An antibody Fv against a gammaproteobacterial carrier domain

The starting design was an antibody Fv set against the helices and acidic loops of a carrier domain-containing protein from Gammaproteobacteria, with VH supplying most of the interface. Nothing was measured in a lab: the structures were predicted, and each effect was judged from the computed interface.

Target sequence: MSNETKLMEIIAEILEVDIGELTFNTELNEDLWDSLAVVTFISEVDSNFEKIISPAEVSAAKTVADLLSLVK

Starting design: VH: QVQLVQSGAEVKKPGASVKVSCKASGYRISIRQMNWMRQAPGQGLEWMGWIFGLIDATKYADKFQGRVTFTLDTSISTAYMELSRLRSDDTAVYYCARPIGGSPVIAYWGQGTLVTVSS VL: DVVMTQSPLSLPVTLGQPASISCRSSQSLLDSNGNNWLHWYLQKPGQSPQLLIYKASNRASGVPDRFSGSGSGTDFTLKISRVEAEDVGVYYCMQNPGDTATFGQGTKLEIK

Predicted complex (target, then binder):
Amino acid sequence: MSNETKLMEIIAEILEVDIGELTFNTELNEDLWDSLAVVTFISEVDSNFEKIISPAEVSAAKTVADLLSLVK
Amino acid sequence: QVQLVQSGAEVKKPGASVKVSCKASGYRISIRQMNWMRQAPGQGLEWMGWIFGLIDATKYADKFQGRVTFTLDTSISTAYMELSRLRSDDTAVYYCARPIGGSPVIAYWGQGTLVTVSS
Amino acid sequence: DVVMTQSPLSLPVTLGQPASISCRSSQSLLDSNGNNWLHWYLQKPGQSPQLLIYKASNRASGVPDRFSGSGSGTDFTLKISRVEAEDVGVYYCMQNPGDTATFGQGTKLEIK
């Protein structure tokens, strides 16, 4: 499984959407992507990729592509 | 498809403990806060706290600090609330509930578990 | 500690008429991002609570558009434009930004 595919699965799980409905341009709905999403994404990225990413950058992300770029 | 199914009603004597279970399906239990609330007969809702397995964190409402313990068993996708040193005024329906998506907004509730504390 | 105060506590209403429930917070619920962390729940007789409105004004999925929320900071209102028989129950406001949470006392809506 590619890192990108795994990241898309994590994001889909956090947003509670089917992964097939998720695209790079999908906007992070601020009603569903909030403080708990930020914590969850940071923890899952550390767990799955052994990377520590900035809470400020995750909070500032607007799209799925923005999140993916934080984990290069 | 998210479901929270709680254990059945219990009758306890004052001074005992009760452990209510909440089995989660349709999602991975550790990635969301699991909240606990209660509601005494004819009364309003009262928040008791939450457990968040992903970061190994718990929060207890001040009123319950020292008497309540939240735990998770992720292998069976089940949350537990244990309340000790029961008093008659702990008679209530106890609810587990989790938020929607990645927000703290609580939307999915268990069916409730009646705990009756009587001498 | 955030105290939530609802009014009225009892709300008899005639079918088809509007209803309004007020919720007041002892502290501002408006965060620096412009979110008001105030939510509304309906508990129908014999049921678990159900989410109606989140973050002051957003209707939850499946909630009829006759329900609306408004307000900001410390003063919030739930409105029902035309009350139906299925709207009977107890309405709660709740502050919950994700750390601690507090419910209002509840407003019992009945058809008179």

Numbering is sequential along each chain. In CDR-H1, VH R28 formed salt bridges with target E13 and E44, while VH R32 paired with target E16, as did VH R98 from CDR-H3. VH G101 and G102 hydrogen-bonded to the target through their backbones. VH Q33 and P104 rested on target L36, and in CDR-H2, VH F52, L54 and I55 covered target V39, T40 and S43. VL W37, Y54 and K55 gathered around target D31 and D34. This design was the first incumbent, the running best on which each variant was built and against which it was ranked.

Step 1 combined VH I31G, R32H and P99L, and computed binding went down sharply. VH I31 had leaned on target E13, P99 had grazed target L36, and R32 had hydrogen-bonded to the backbone of target I14 and E13 besides making its salt bridge. The variant could not be placed reliably, so lost packing and charge in CDR-H1 were only a plausible explanation.

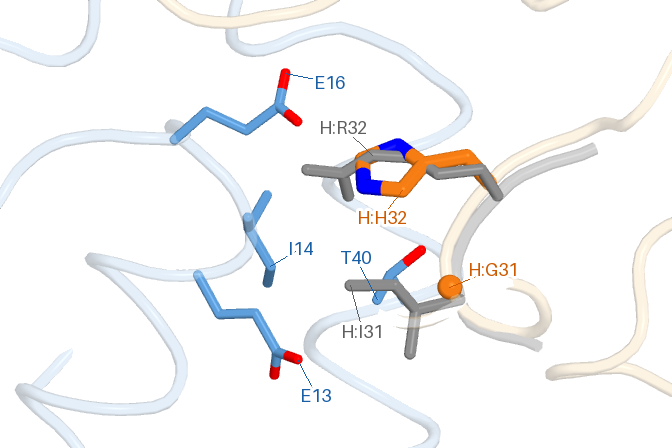
VH R32H and I31G on the earlier pose near target E13, I14, E16 and T40, with old side chains gray, new ones orange and target residues blue. The close-ups each come from a single predicted structure, whose polar contacts are dashed; the text counts only contacts that most of the models share.

Step 2 tried VH L54S and G102N with VL K55A, and computed binding fell steeply. VH L54 had covered target T40 and S43, G102 had bonded to the target's main chain, and VL K55 had paired with target D31 and D34. No dependable pose emerged, and any of these mutations could have been responsible.

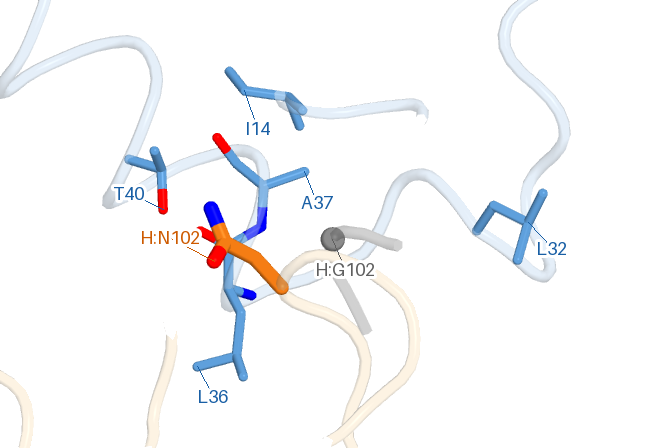
VH G102N on the earlier pose near target I14, L32, L36, A37 and T40.

In step 3, VH S103R alone sent computed binding far down. The serine had lightly touched target D31, L32, D34 and L36. Arginine might seem suited to those aspartates, but its placement was uncertain, and it may simply have been too large for this part of CDR-H3.

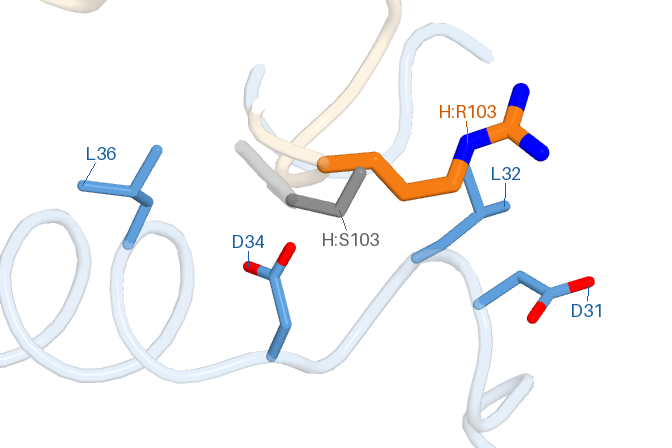
VH S103R with target D31, L32, D34 and L36.

With VH R32I, S103T and P104L in step 4, computed binding went down. Isoleucine could not reproduce the arginine's salt bridge to target E16, and the other mutations added bulk near target L36. Their contributions were not separated, and the new contacts were unresolved.

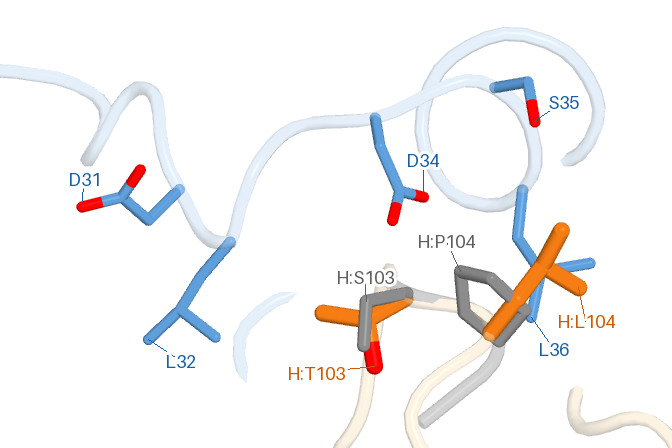
VH S103T and P104L with target D31, L32, D34, S35 and L36.

Step 5, VH G102L, lowered computed binding greatly. The glycine had made backbone-to-backbone hydrogen bonds with target L32, D34, L36 and A37, whereas the leucine variant had no trustworthy pose. So close an approach probably left little room for a side chain.

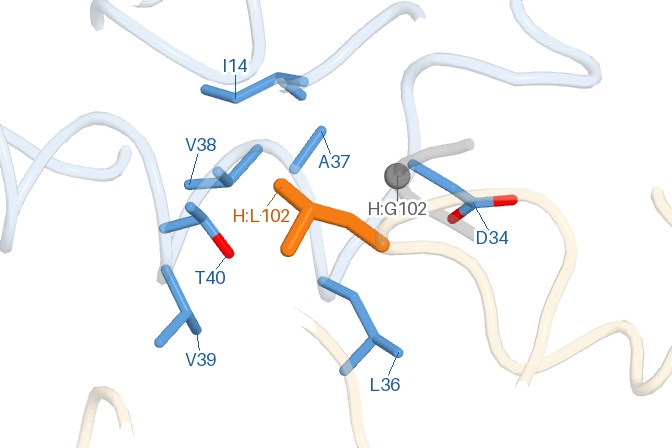
VH G102L on the earlier pose near target I14, D34, L36 and A37.

Step 6 tried VH G102M, and computed binding again dropped far below the incumbent's. Methionine is unbranched and more flexible than leucine, yet it also left the pose uncertain, suggesting that bulk itself was the difficulty.

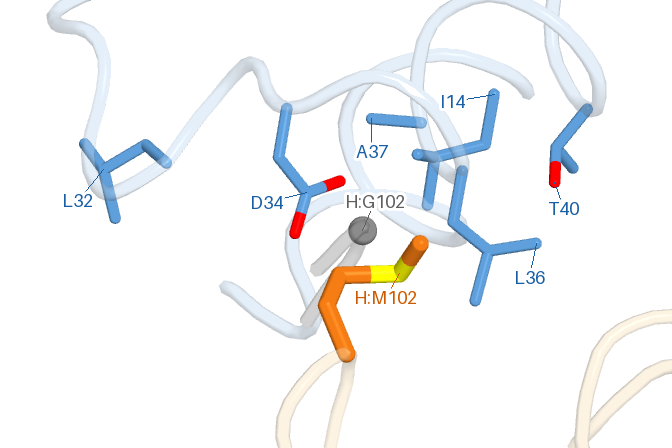
VH G102M with target I14, L32, D34, L36, A37 and T40.

VH R98E, in step 7, brought a large fall in computed binding. It replaced a salt-bridge partner of target E16 with a like charge. Repulsion was a reasonable inference, although there was no reliable structure to show it.

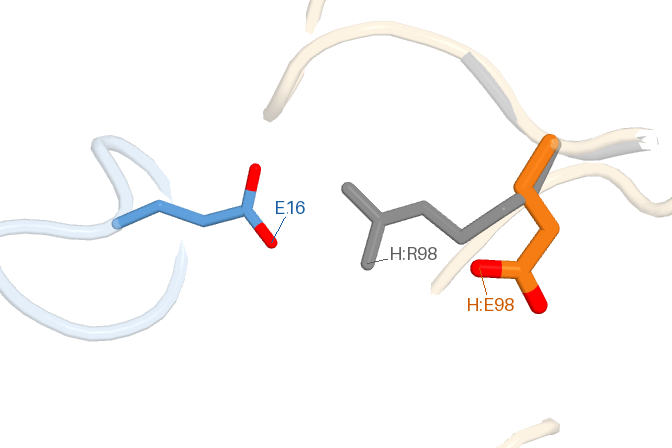
VH R98E on the earlier pose near target E16.

Step 8 joined VH R32H, F52Y and Y108M, and computed binding went down heavily. Histidine, shorter than arginine and mostly neutral, was probably a poor partner for target E16. VH F52 had rested on target V39, where an added hydroxyl might also have been costly, while VH Y108 had made no consistent contact. The uncertain pose did not distinguish these possibilities.

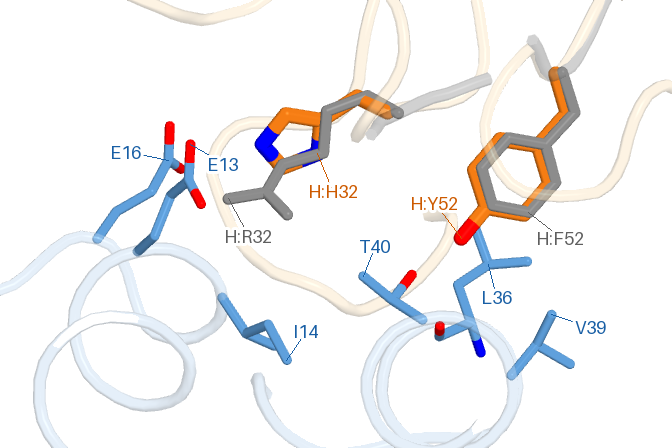
VH R32H and F52Y on the earlier pose near target E13, I14, E16, L36 and V39.

After VH I100M, G101E and P104V in step 9, computed binding was much lower. VH I100 had brushed target E16 and L32, the G101 backbone had bonded to target E16, and P104 had lain against target L36. A new carboxylate beside E16 was one suspect, but it was not tested alone and the complex was poorly defined.

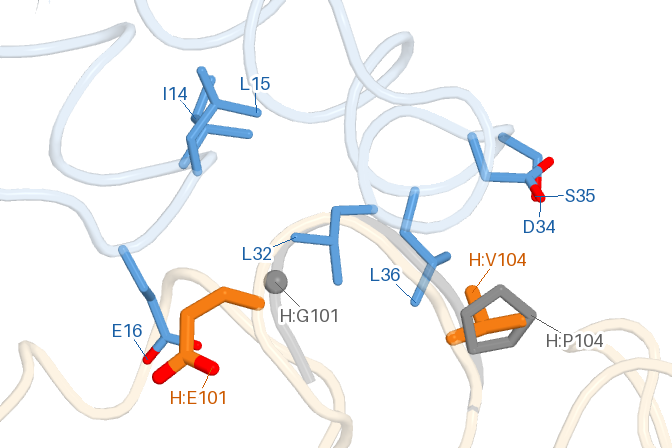
VH P104V and G101E on the earlier pose near target E16, L32, D34 and L36.

Step 10 made VH R28E, which cut computed binding severely. The arginine had bridged target E13 and E44, so a glutamate there would presumably have been repelled by both. The prediction gave no convincing alternative arrangement.

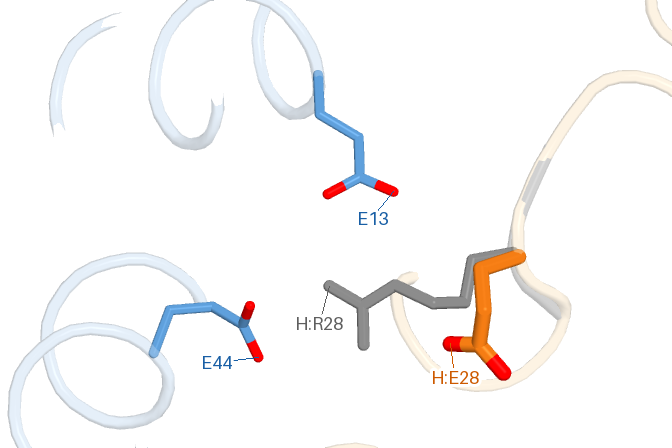
VH R28E on the earlier pose near target E13 and E44.

In step 11, VH G101Y took computed binding a long way down. The glycine's backbone had hydrogen-bonded to target E16, and the tyrosine could not be positioned with confidence. Since tyrosine is uncharged, size or backbone geometry seemed the likelier cause, which could also have applied to the earlier glutamate.

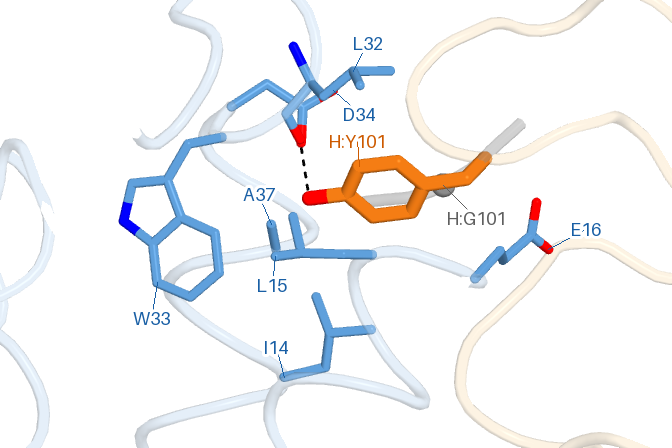
VH G101Y with target I14, L15, E16, L32, W33 and D34.

Step 12 made VH L54I, and computed binding went up sharply. Leucine had lain against target T40 and S43; isoleucine sat against S43 and E44 and added a backbone hydrogen bond to S43. Moving the branch nearer the main chain perhaps let CDR-H2 fit this helix more closely. The variant became the incumbent.

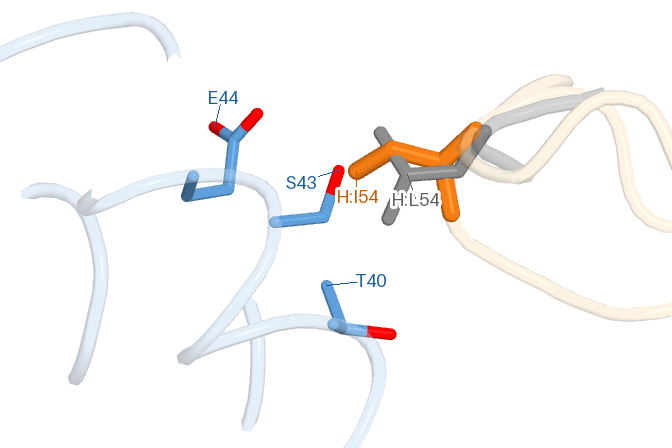
VH L54I with target T40, S43 and E44.

Step 13 added VH S30I, R32K and V105I, and computed binding rose. The lysine kept the salt bridge to target E16 and the bond to the I14 backbone, but lost the bond to E13. VH I30, like the serine, made no consistent contact, and I105 just reached target D31. Elsewhere, VH I100 settled against target L32, while contacts lapsed between VH F52 and target V39, VH I54 and target S43 (packing), and VL K55 and target D34 (the salt bridge). This exchange did not clearly explain the gain. All three mutations were carried forward.

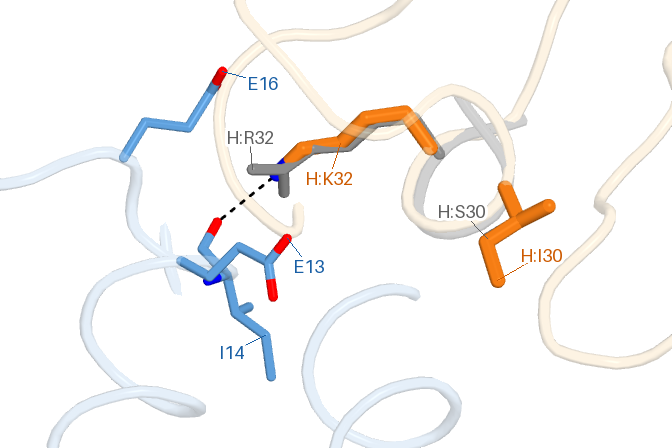
VH R32K and S30I with target E13, I14 and E16.

With VH P104R in step 14, computed binding went up again. Arginine preserved the proline's packing against target L36 and added a hydrogen bond to target S35 and a backbone hydrogen bond to target D34, probably using the amide hydrogen that proline lacks. VH F52 and S103 gained packing against target L36 and L32, respectively, and VL K55 bonded to the target E30 backbone. Meanwhile, VH K32 lost its salt bridge and VH G102 its bond to target L36. This variant took over as incumbent.

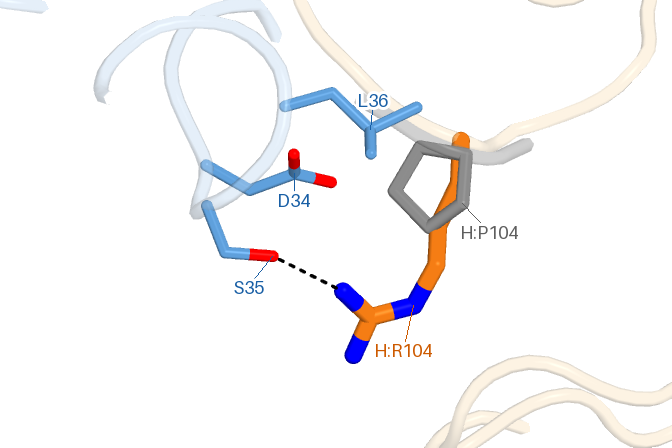
VH P104R with target D34, S35 and L36.

Step 15 combined VH Y27I, R98G and R104S, and computed binding fell markedly. VH position 27 still only grazed target E16, but G98 gave up the salt bridge to it. VH S104 held on to target D34 and L36 while losing S35. VH I54, VH G102 and VL K55 also shed contacts with target T40, D34 and E30, respectively. VH K32 regained its salt bridge to target E16, apparently too little compensation for these losses.

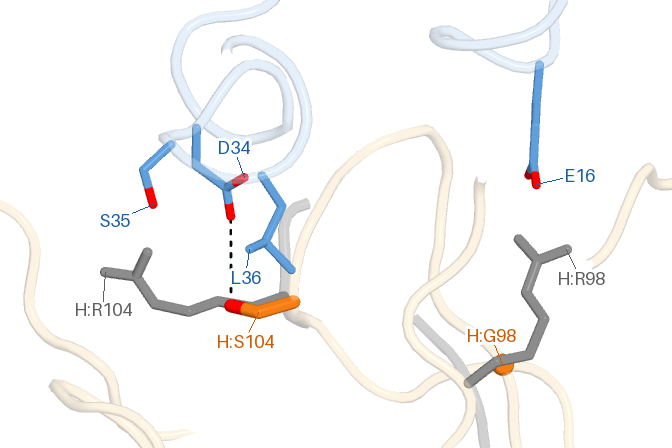
VH R104S and R98G with target E16, D34, S35 and L36.

VH K32M, P99N and G102L, in step 16, drove computed binding far down. VH K32 had bonded to the target I14 backbone, P99 had skimmed target E16, and G102 had bonded to the main chain of target I14, L32, D34 and A37. No credible pose remained. Given step 5, the leucine alone might have been enough.

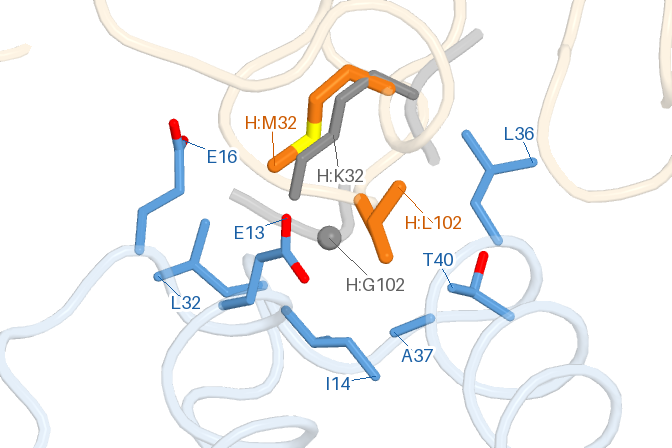
VH G102L and K32M with target I14, E16, L32, L36 and A37.

Step 17, the reversion VH K32R, left computed binding essentially unchanged. Arginine kept the bond to the target I14 backbone and recovered the E13 bond and E16 salt bridge, while VH S103 lost its packing against target L32. Either basic residue seemed adequate here, and the incumbent kept its lysine.

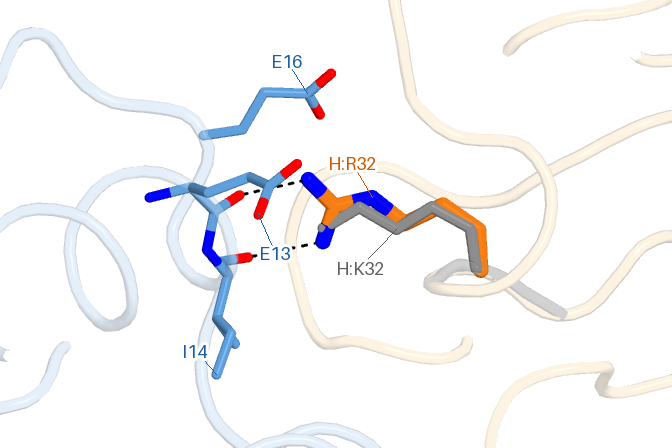
VH K32R with target E13, I14 and E16.

The best design overall came from step 14, carrying VH S30I, R32K, L54I, P104R and V105I with VL unchanged. Its interface was confidently predicted, and its computed binding was far above that of the start.

Final design: VH: QVQLVQSGAEVKKPGASVKVSCKASGYRIIIKQMNWMRQAPGQGLEWMGWIFGIIDATKYADKFQGRVTFTLDTSISTAYMELSRLRSDDTAVYYCARPIGGSRIIAYWGQGTLVTVSS VL: DVVMTQSPLSLPVTLGQPASISCRSSQSLLDSNGNNWLHWYLQKPGQSPQLLIYKASNRASGVPDRFSGSGSGTDFTLKISRVEAEDVGVYYCMQNPGDTATFGQGTKLEIK

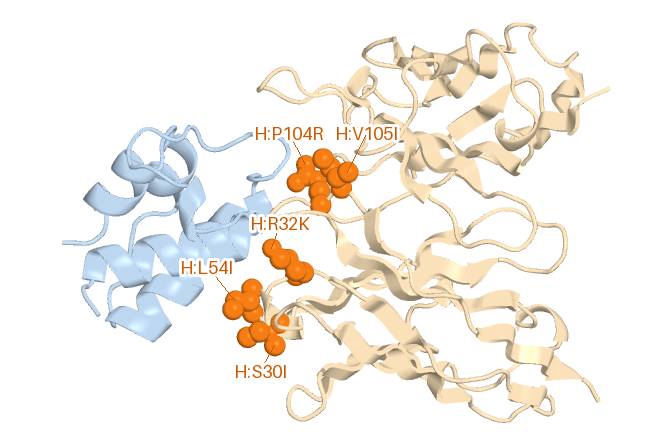
The whole final complex, with the target pale blue, the binder pale orange and side chains that differ from the start as orange spheres.

Against this acidic target, the predictions favored positive charge around a closely fitting CDR-H3. That meant arginine at VH 28 for target E13 and E44, arginine at VH 98 for target E16, and lysine or arginine at VH 32, with VL K55 facing target D31. They favored glycine at VH 101 and 102 and a small serine at VH 103, followed by arginine at VH 104 to engage target D34, S35 and L36. Along the helix from target L36 to E44, hydrophobic VH F52, I54 and I55 supplied packing, with isoleucine strongly preferred to leucine at VH 54. The changes to avoid, by these predictions, were acidic residues at VH 28 or 98 and bulky side chains at VH 101 to 103.